# Mutating a minibinder against DivK

The target was DivK, a bacterial two-component cell cycle response regulator.

Target sequence: MKKILVAEDDELNRMVIKEMLALIVPNVNIEIVDNGLEAYLKLKENSYDLILTDIDMPKLDGRELLKKVKGELHLNIPIICVTAFAVTGDKERLLLEGFDDYLSKPIDMNKLGEVIRKFLGENID

Starting binder sequence: DDDFLELVKRLLARVLKTFDEDEAREFKKFIASVRRSLMKRARRLAKGGGDDDEIEERLEAFMETIATQFKQVLKVRRKIENQ

All structures and binding effects described here were computed, and would need experiments to confirm them.

## S37R

S37R left the binder weaker in the prediction, and the starting design remained the parent sequence. On the binder's second helix, S37 had hydrogen-bonded to target E11 and rested against it. Arginine stayed against E11 and formed a salt bridge instead. Pairing opposite charges sounds favorable, so the contacts alone did not explain the loss.

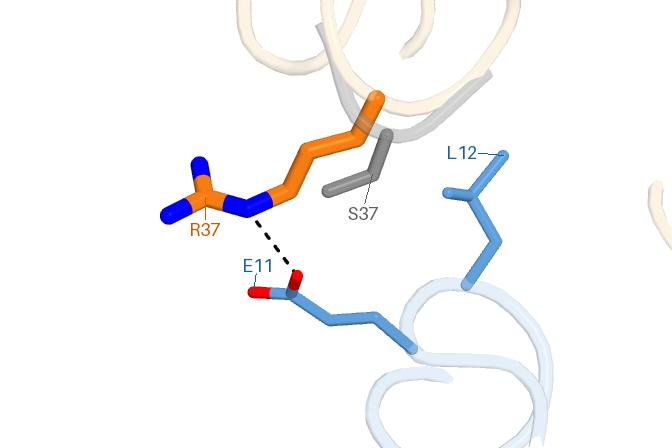
S37R near target E11 and L12, with the old side chain in gray, the new one in orange and target residues in blue. Dashes in these pictures mark polar contacts in a single prediction; the text counts only contacts that most of the models share.

## V73I

The binder bearing V73I was predicted to engage the target more tightly, and it became the parent sequence. On the third helix, valine had touched target E19, M20 and L23, whereas isoleucine touched V16, E19 and M20. Binder I66 and Q69 also reached V16, while binder R41 stopped packing against target D10. The extra carbon probably filled the greasy surface around V16 more completely.

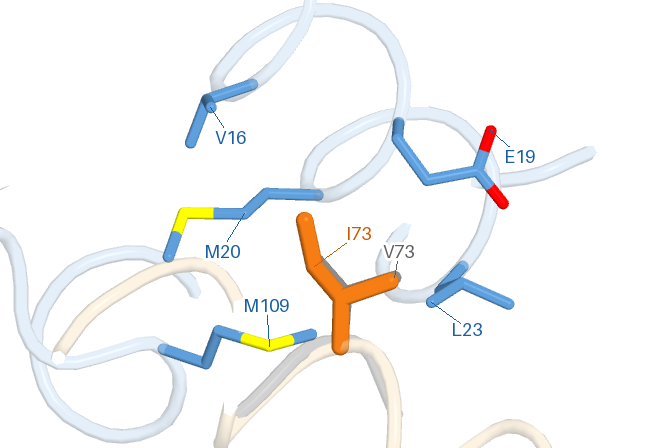
V73I with target V16, E19, M20, L23 and M109.

## Q69V

Q69V appeared to make the binder far less potent at binding than the parent sequence, and was discarded. From the third helix, Q69 had lain against target V16, M20, P106 and I107 and hydrogen-bonded to the I107 backbone. The candidate had no reliable modelled pose. Valine is shorter and its side chain cannot hydrogen-bond, so it plausibly removed an anchor.

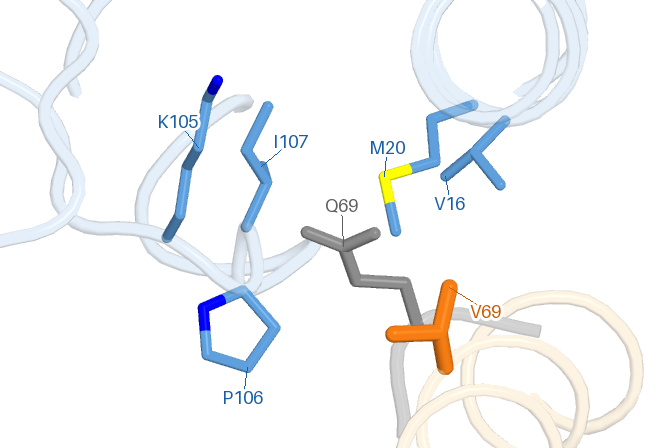
Q69V with target V16, M20, K105, P106 and I107.

## V76Y

In the model, the V76Y variant looked neither better nor worse than the parent sequence, which was retained. Valine and tyrosine both met target L23 and M109 from the third helix. There seemed to be room for a ring, but it found no new partner.

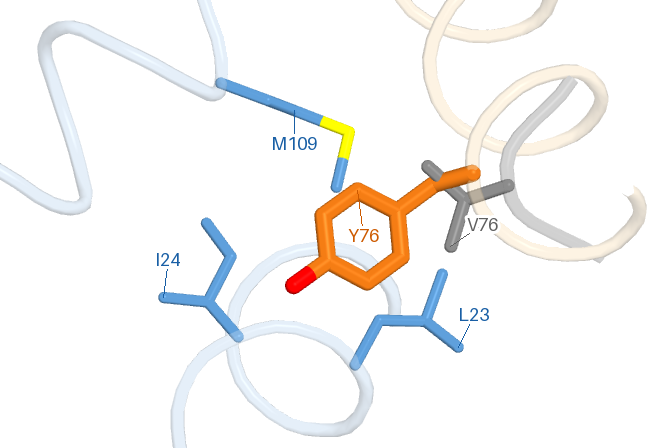
V76Y with target L23, I24 and M109.

## Q72I

Q72I left the binder far weaker by prediction, and was dropped. Q72, on the third helix, had hydrogen-bonded to the backbone of target I107 and M109 and leaned on M109. With isoleucine, the binder could not be placed with confidence. As at position 69, the likely problem was that a hydrocarbon side chain cannot satisfy polar backbone groups in a target loop.

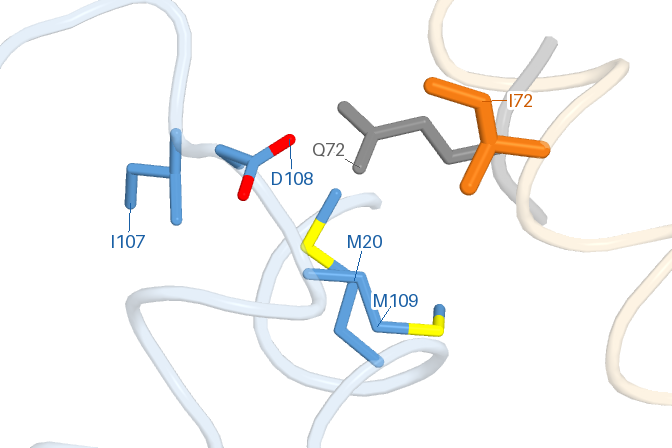
Q72I with target M20, I107, D108 and M109.

## R41K

The binder bearing R41K was computed to engage the target more tightly, and became the new parent sequence, carrying V73I+R41K. On the second helix, arginine had formed a salt bridge with target D10, which lysine only grazed. The contacts did not account for the gain, though it suggested that this bridge was dispensable.

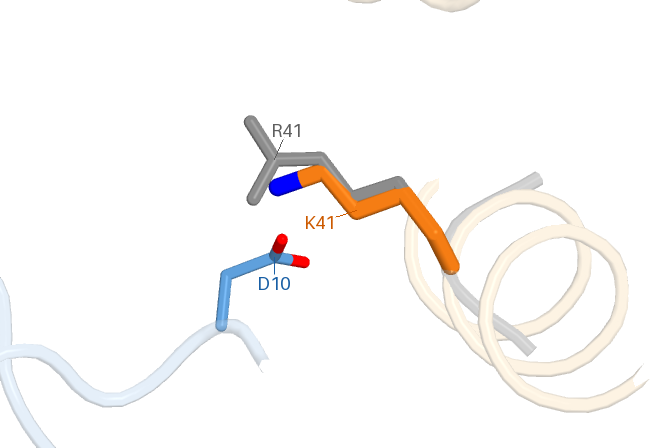
R41K with target D10.

## T65Y

T65Y was predicted to render the binder far less potent at binding, and was not kept. Threonine had rested on target P106 from the third helix. Tyrosine kept that contact, reached K105 and hydrogen-bonded to N13, while binder R77 picked up target L23. However, binder F62 lost target D10, and binder I66 lost N13 and V16. The bulky ring may have pushed its neighbors off the surface.

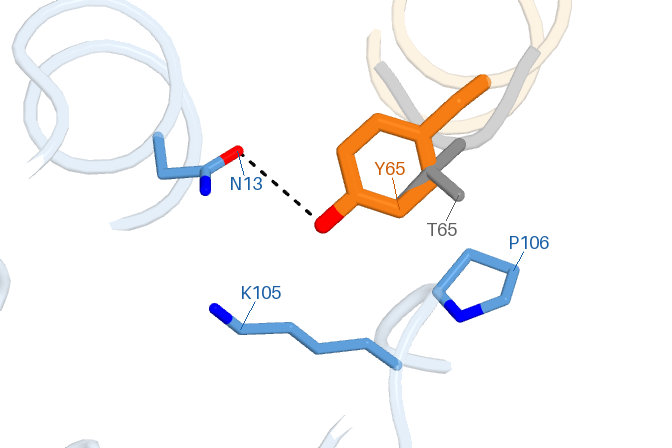
T65Y with target N13, K105 and P106.

## L38R

The L38R variant looked like a worse binder in the model, so the parent sequence stood. On the second helix, leucine had only brushed target L12, and arginine lay against E11 instead. Binder F30 gained target L12 and V16, and binder I31 gained L12, but binder S37 lost its hydrogen bond and packing with E11. Arginine seemed to shift the helix into a less favorable position.

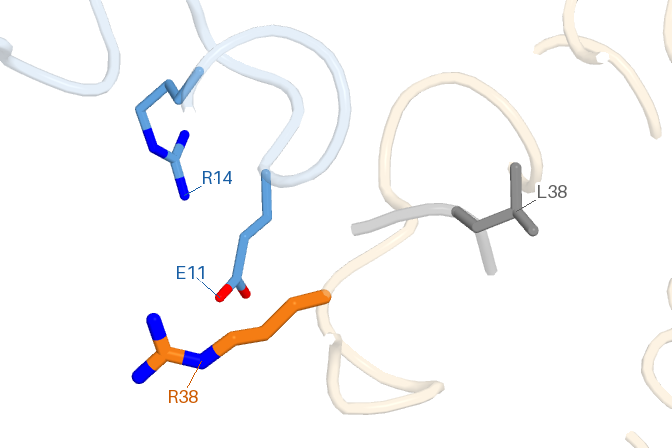
L38R with target E11 and R14, the old binder overlaid on the new pose.

## R77N

R77N left a far weaker binder, according to the prediction, and was rejected. R77 had extended from the third helix to form a salt bridge with target E19, and the candidate yielded no trustworthy pose. Asparagine is short and neutral, so it presumably could not replace that pairing.

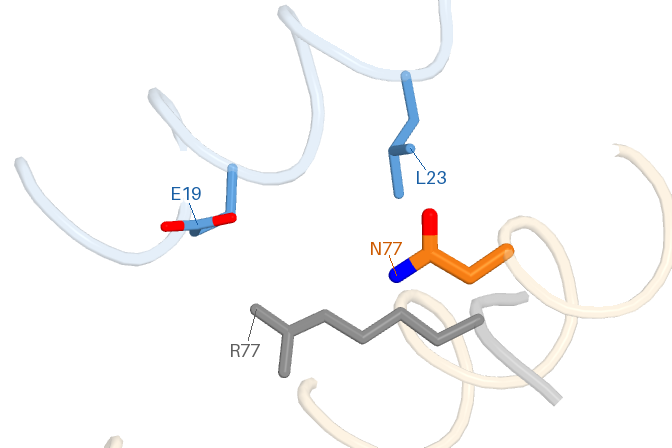
R77N with target E19 and L23.

## S37L

The binder bearing S37L was expected to engage the target about as tightly as the parent sequence, which stayed in place. Leucine gave up serine's hydrogen bond to target E11 but packed against both E11 and L12, and binder F30 also reached L12. Added hydrophobic contact may have offset the lost bond.

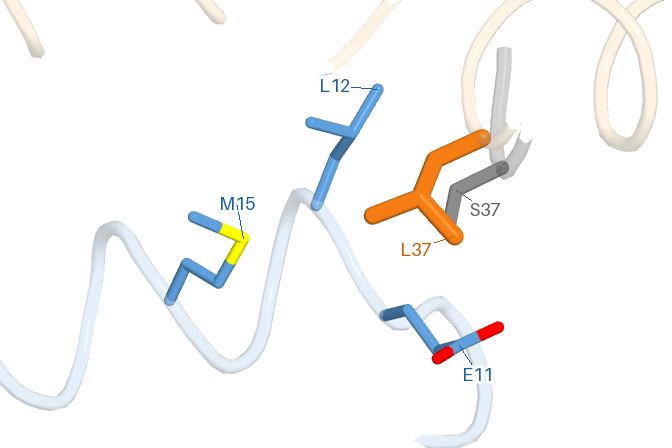
S37L with target E11, L12 and M15.

## I66F

I66F appeared to render the binder less potent at binding, and was set aside. On the third helix, isoleucine had fitted against target L12, N13 and V16; phenylalanine lost N13. Binder F62 also lost target D10, although binder L38, K41 and R77 gained target L12, D10 and L23, respectively. Both side chains are hydrophobic, so the flat ring's shape was the likelier problem.

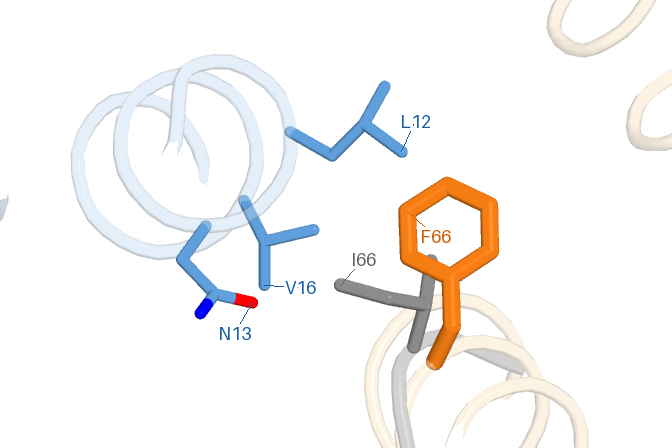
I66F with target L12, N13 and V16.

## I80R

The I80R variant looked, by computation, about as good as the parent sequence and was not adopted. Near the end of the third helix, isoleucine had scarcely reached target L23. Arginine lay against L23 and hydrogen-bonded to its backbone. At the rim of an interface, where water competes, such a bond may be worth little.

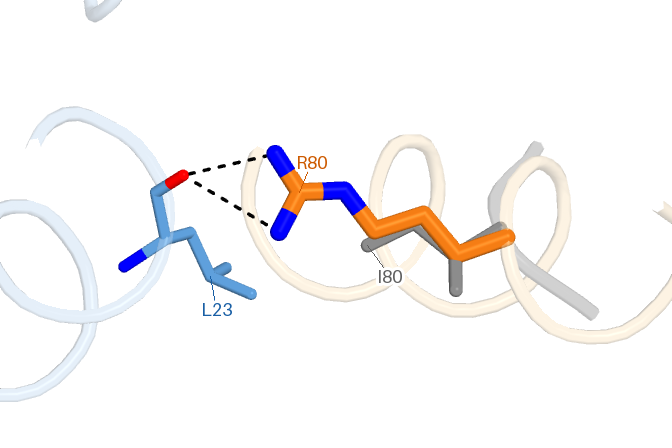
I80R with target L23.

## F62E

F62E left the binder weaker in the model, and the parent sequence was kept. The F62 ring, on the third helix, had covered target D10 and L12, while glutamate made no lasting contact with the target. The mutation probably cost hydrophobic packing, and its negative charge may have been repelled by D10.

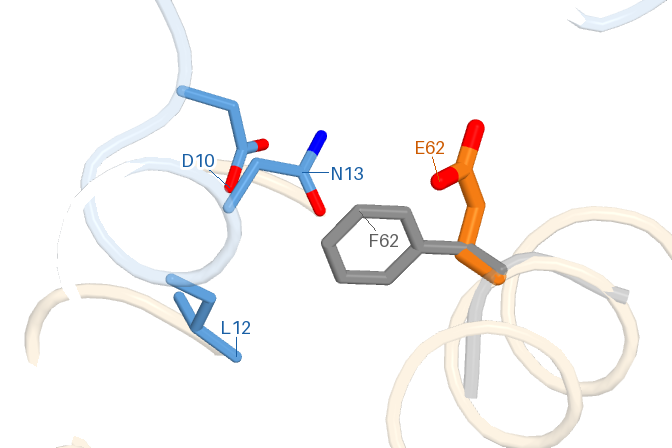
F62E with target D10, L12 and N13.

## S37K

The binder bearing S37K was predicted to engage the target about as tightly as the parent sequence, and did not replace it. Lysine lost serine's hydrogen bond to target E11 but lay along E11, L12 and M15. Like leucine, and unlike arginine, it reached L12, which might explain why it was tolerated. Arginine had been tried in an earlier parent sequence, however, so the comparison was imperfect.

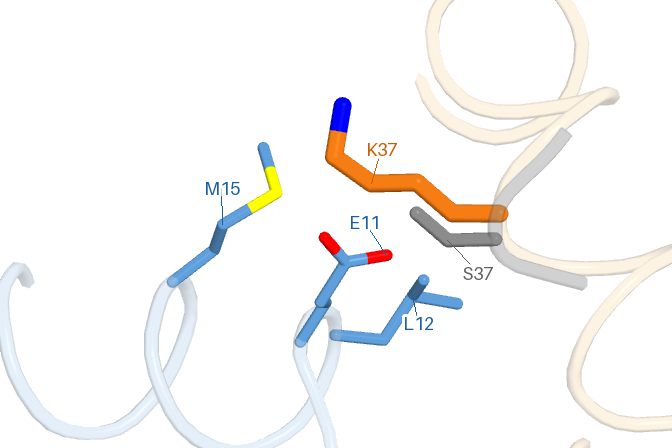
S37K with target E11, L12 and M15.

## F70W

F70W appeared to leave the binder about equally potent at binding, and was not carried forward. F70, on the third helix, had made no persistent target contact. Tryptophan reached target V16 and E19, and binder L38 settled against target L12. Why these additions brought no clear gain was not evident from the contacts.

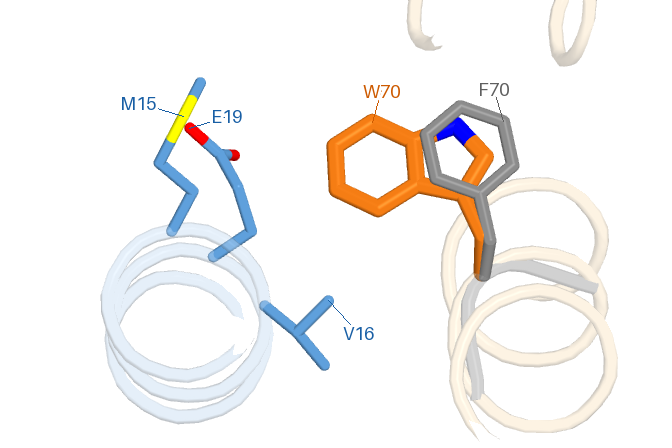
F70W with target M15, V16 and E19.

## R44T

The R44T variant looked neither better nor worse in the prediction, and the parent sequence remained. On the second helix, R44 had formed a salt bridge with target D9, whereas threonine had no stable partner on the target. That bridge evidently contributed little, in contrast to the apparent role of binder R77.

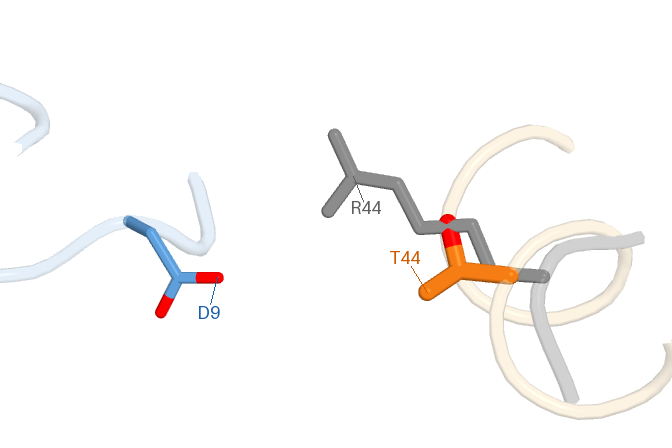
R44T with target D9.

## K9R

K9R left the binder about equally good by computation, and was not retained. Neither lysine nor arginine at this first-helix position held any contact with the target. An unchanged result was unsurprising for a swap that preserved charge away from the interface.

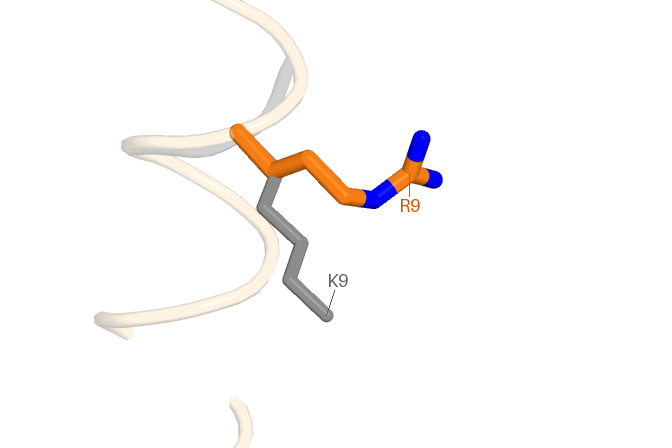
K9R, with no target residue close enough to be drawn.

## The final design

The best design overall carried V73I+R41K. It was predicted to bind better than the starting design, and its interface was modelled with confidence.

Final binder sequence: DDDFLELVKRLLARVLKTFDEDEAREFKKFIASVRRSLMKKARRLAKGGGDDDEIEERLEAFMETIATQFKQILKVRRKIENQ

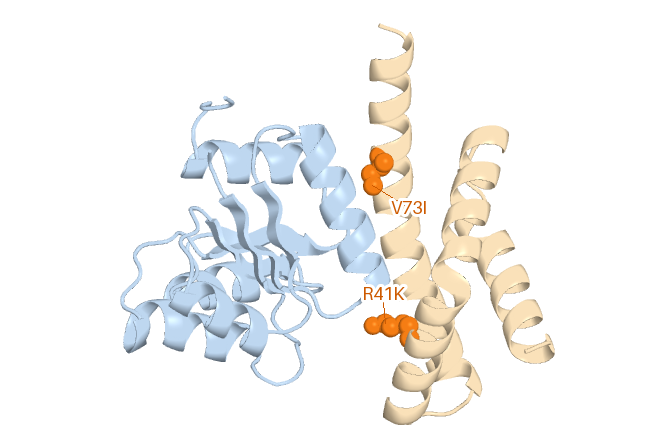
The final complex, with the target in pale blue, the binder in pale orange and the side chains that differ from the start as orange spheres.

## What this target wants from a binder

The predictions favored an interface carried mainly by the binder's third helix. They favored glutamine at binder positions 69 and 72, hydrogen-bonding to the target backbone at I107 and M109, and arginine at 77, pairing with target E19. Replacing either glutamine with a hydrophobic residue, or the arginine with asparagine, was predicted to be very costly.

Around these anchors, the models preferred well-fitted hydrophobic side chains over target L12, V16 and M20: phenylalanine at binder position 62 and isoleucine at 66 and 73. Small threonine suited position 65, beside target P106. Binder V34 and T68 also lay in the interface but were never varied.

The predictions argued against a bulky ring at binder position 65 or 66, an acid at 62, and arginine at 37 or 38. Salt bridges to the acidic stretch of target D9, D10 and E11 showed no predicted benefit, and lysine was favored over arginine at binder position 41. Binder positions 44, 70, 76 and 80 tolerated the substitutions tried, but added contacts alone did not reliably improve predicted binding.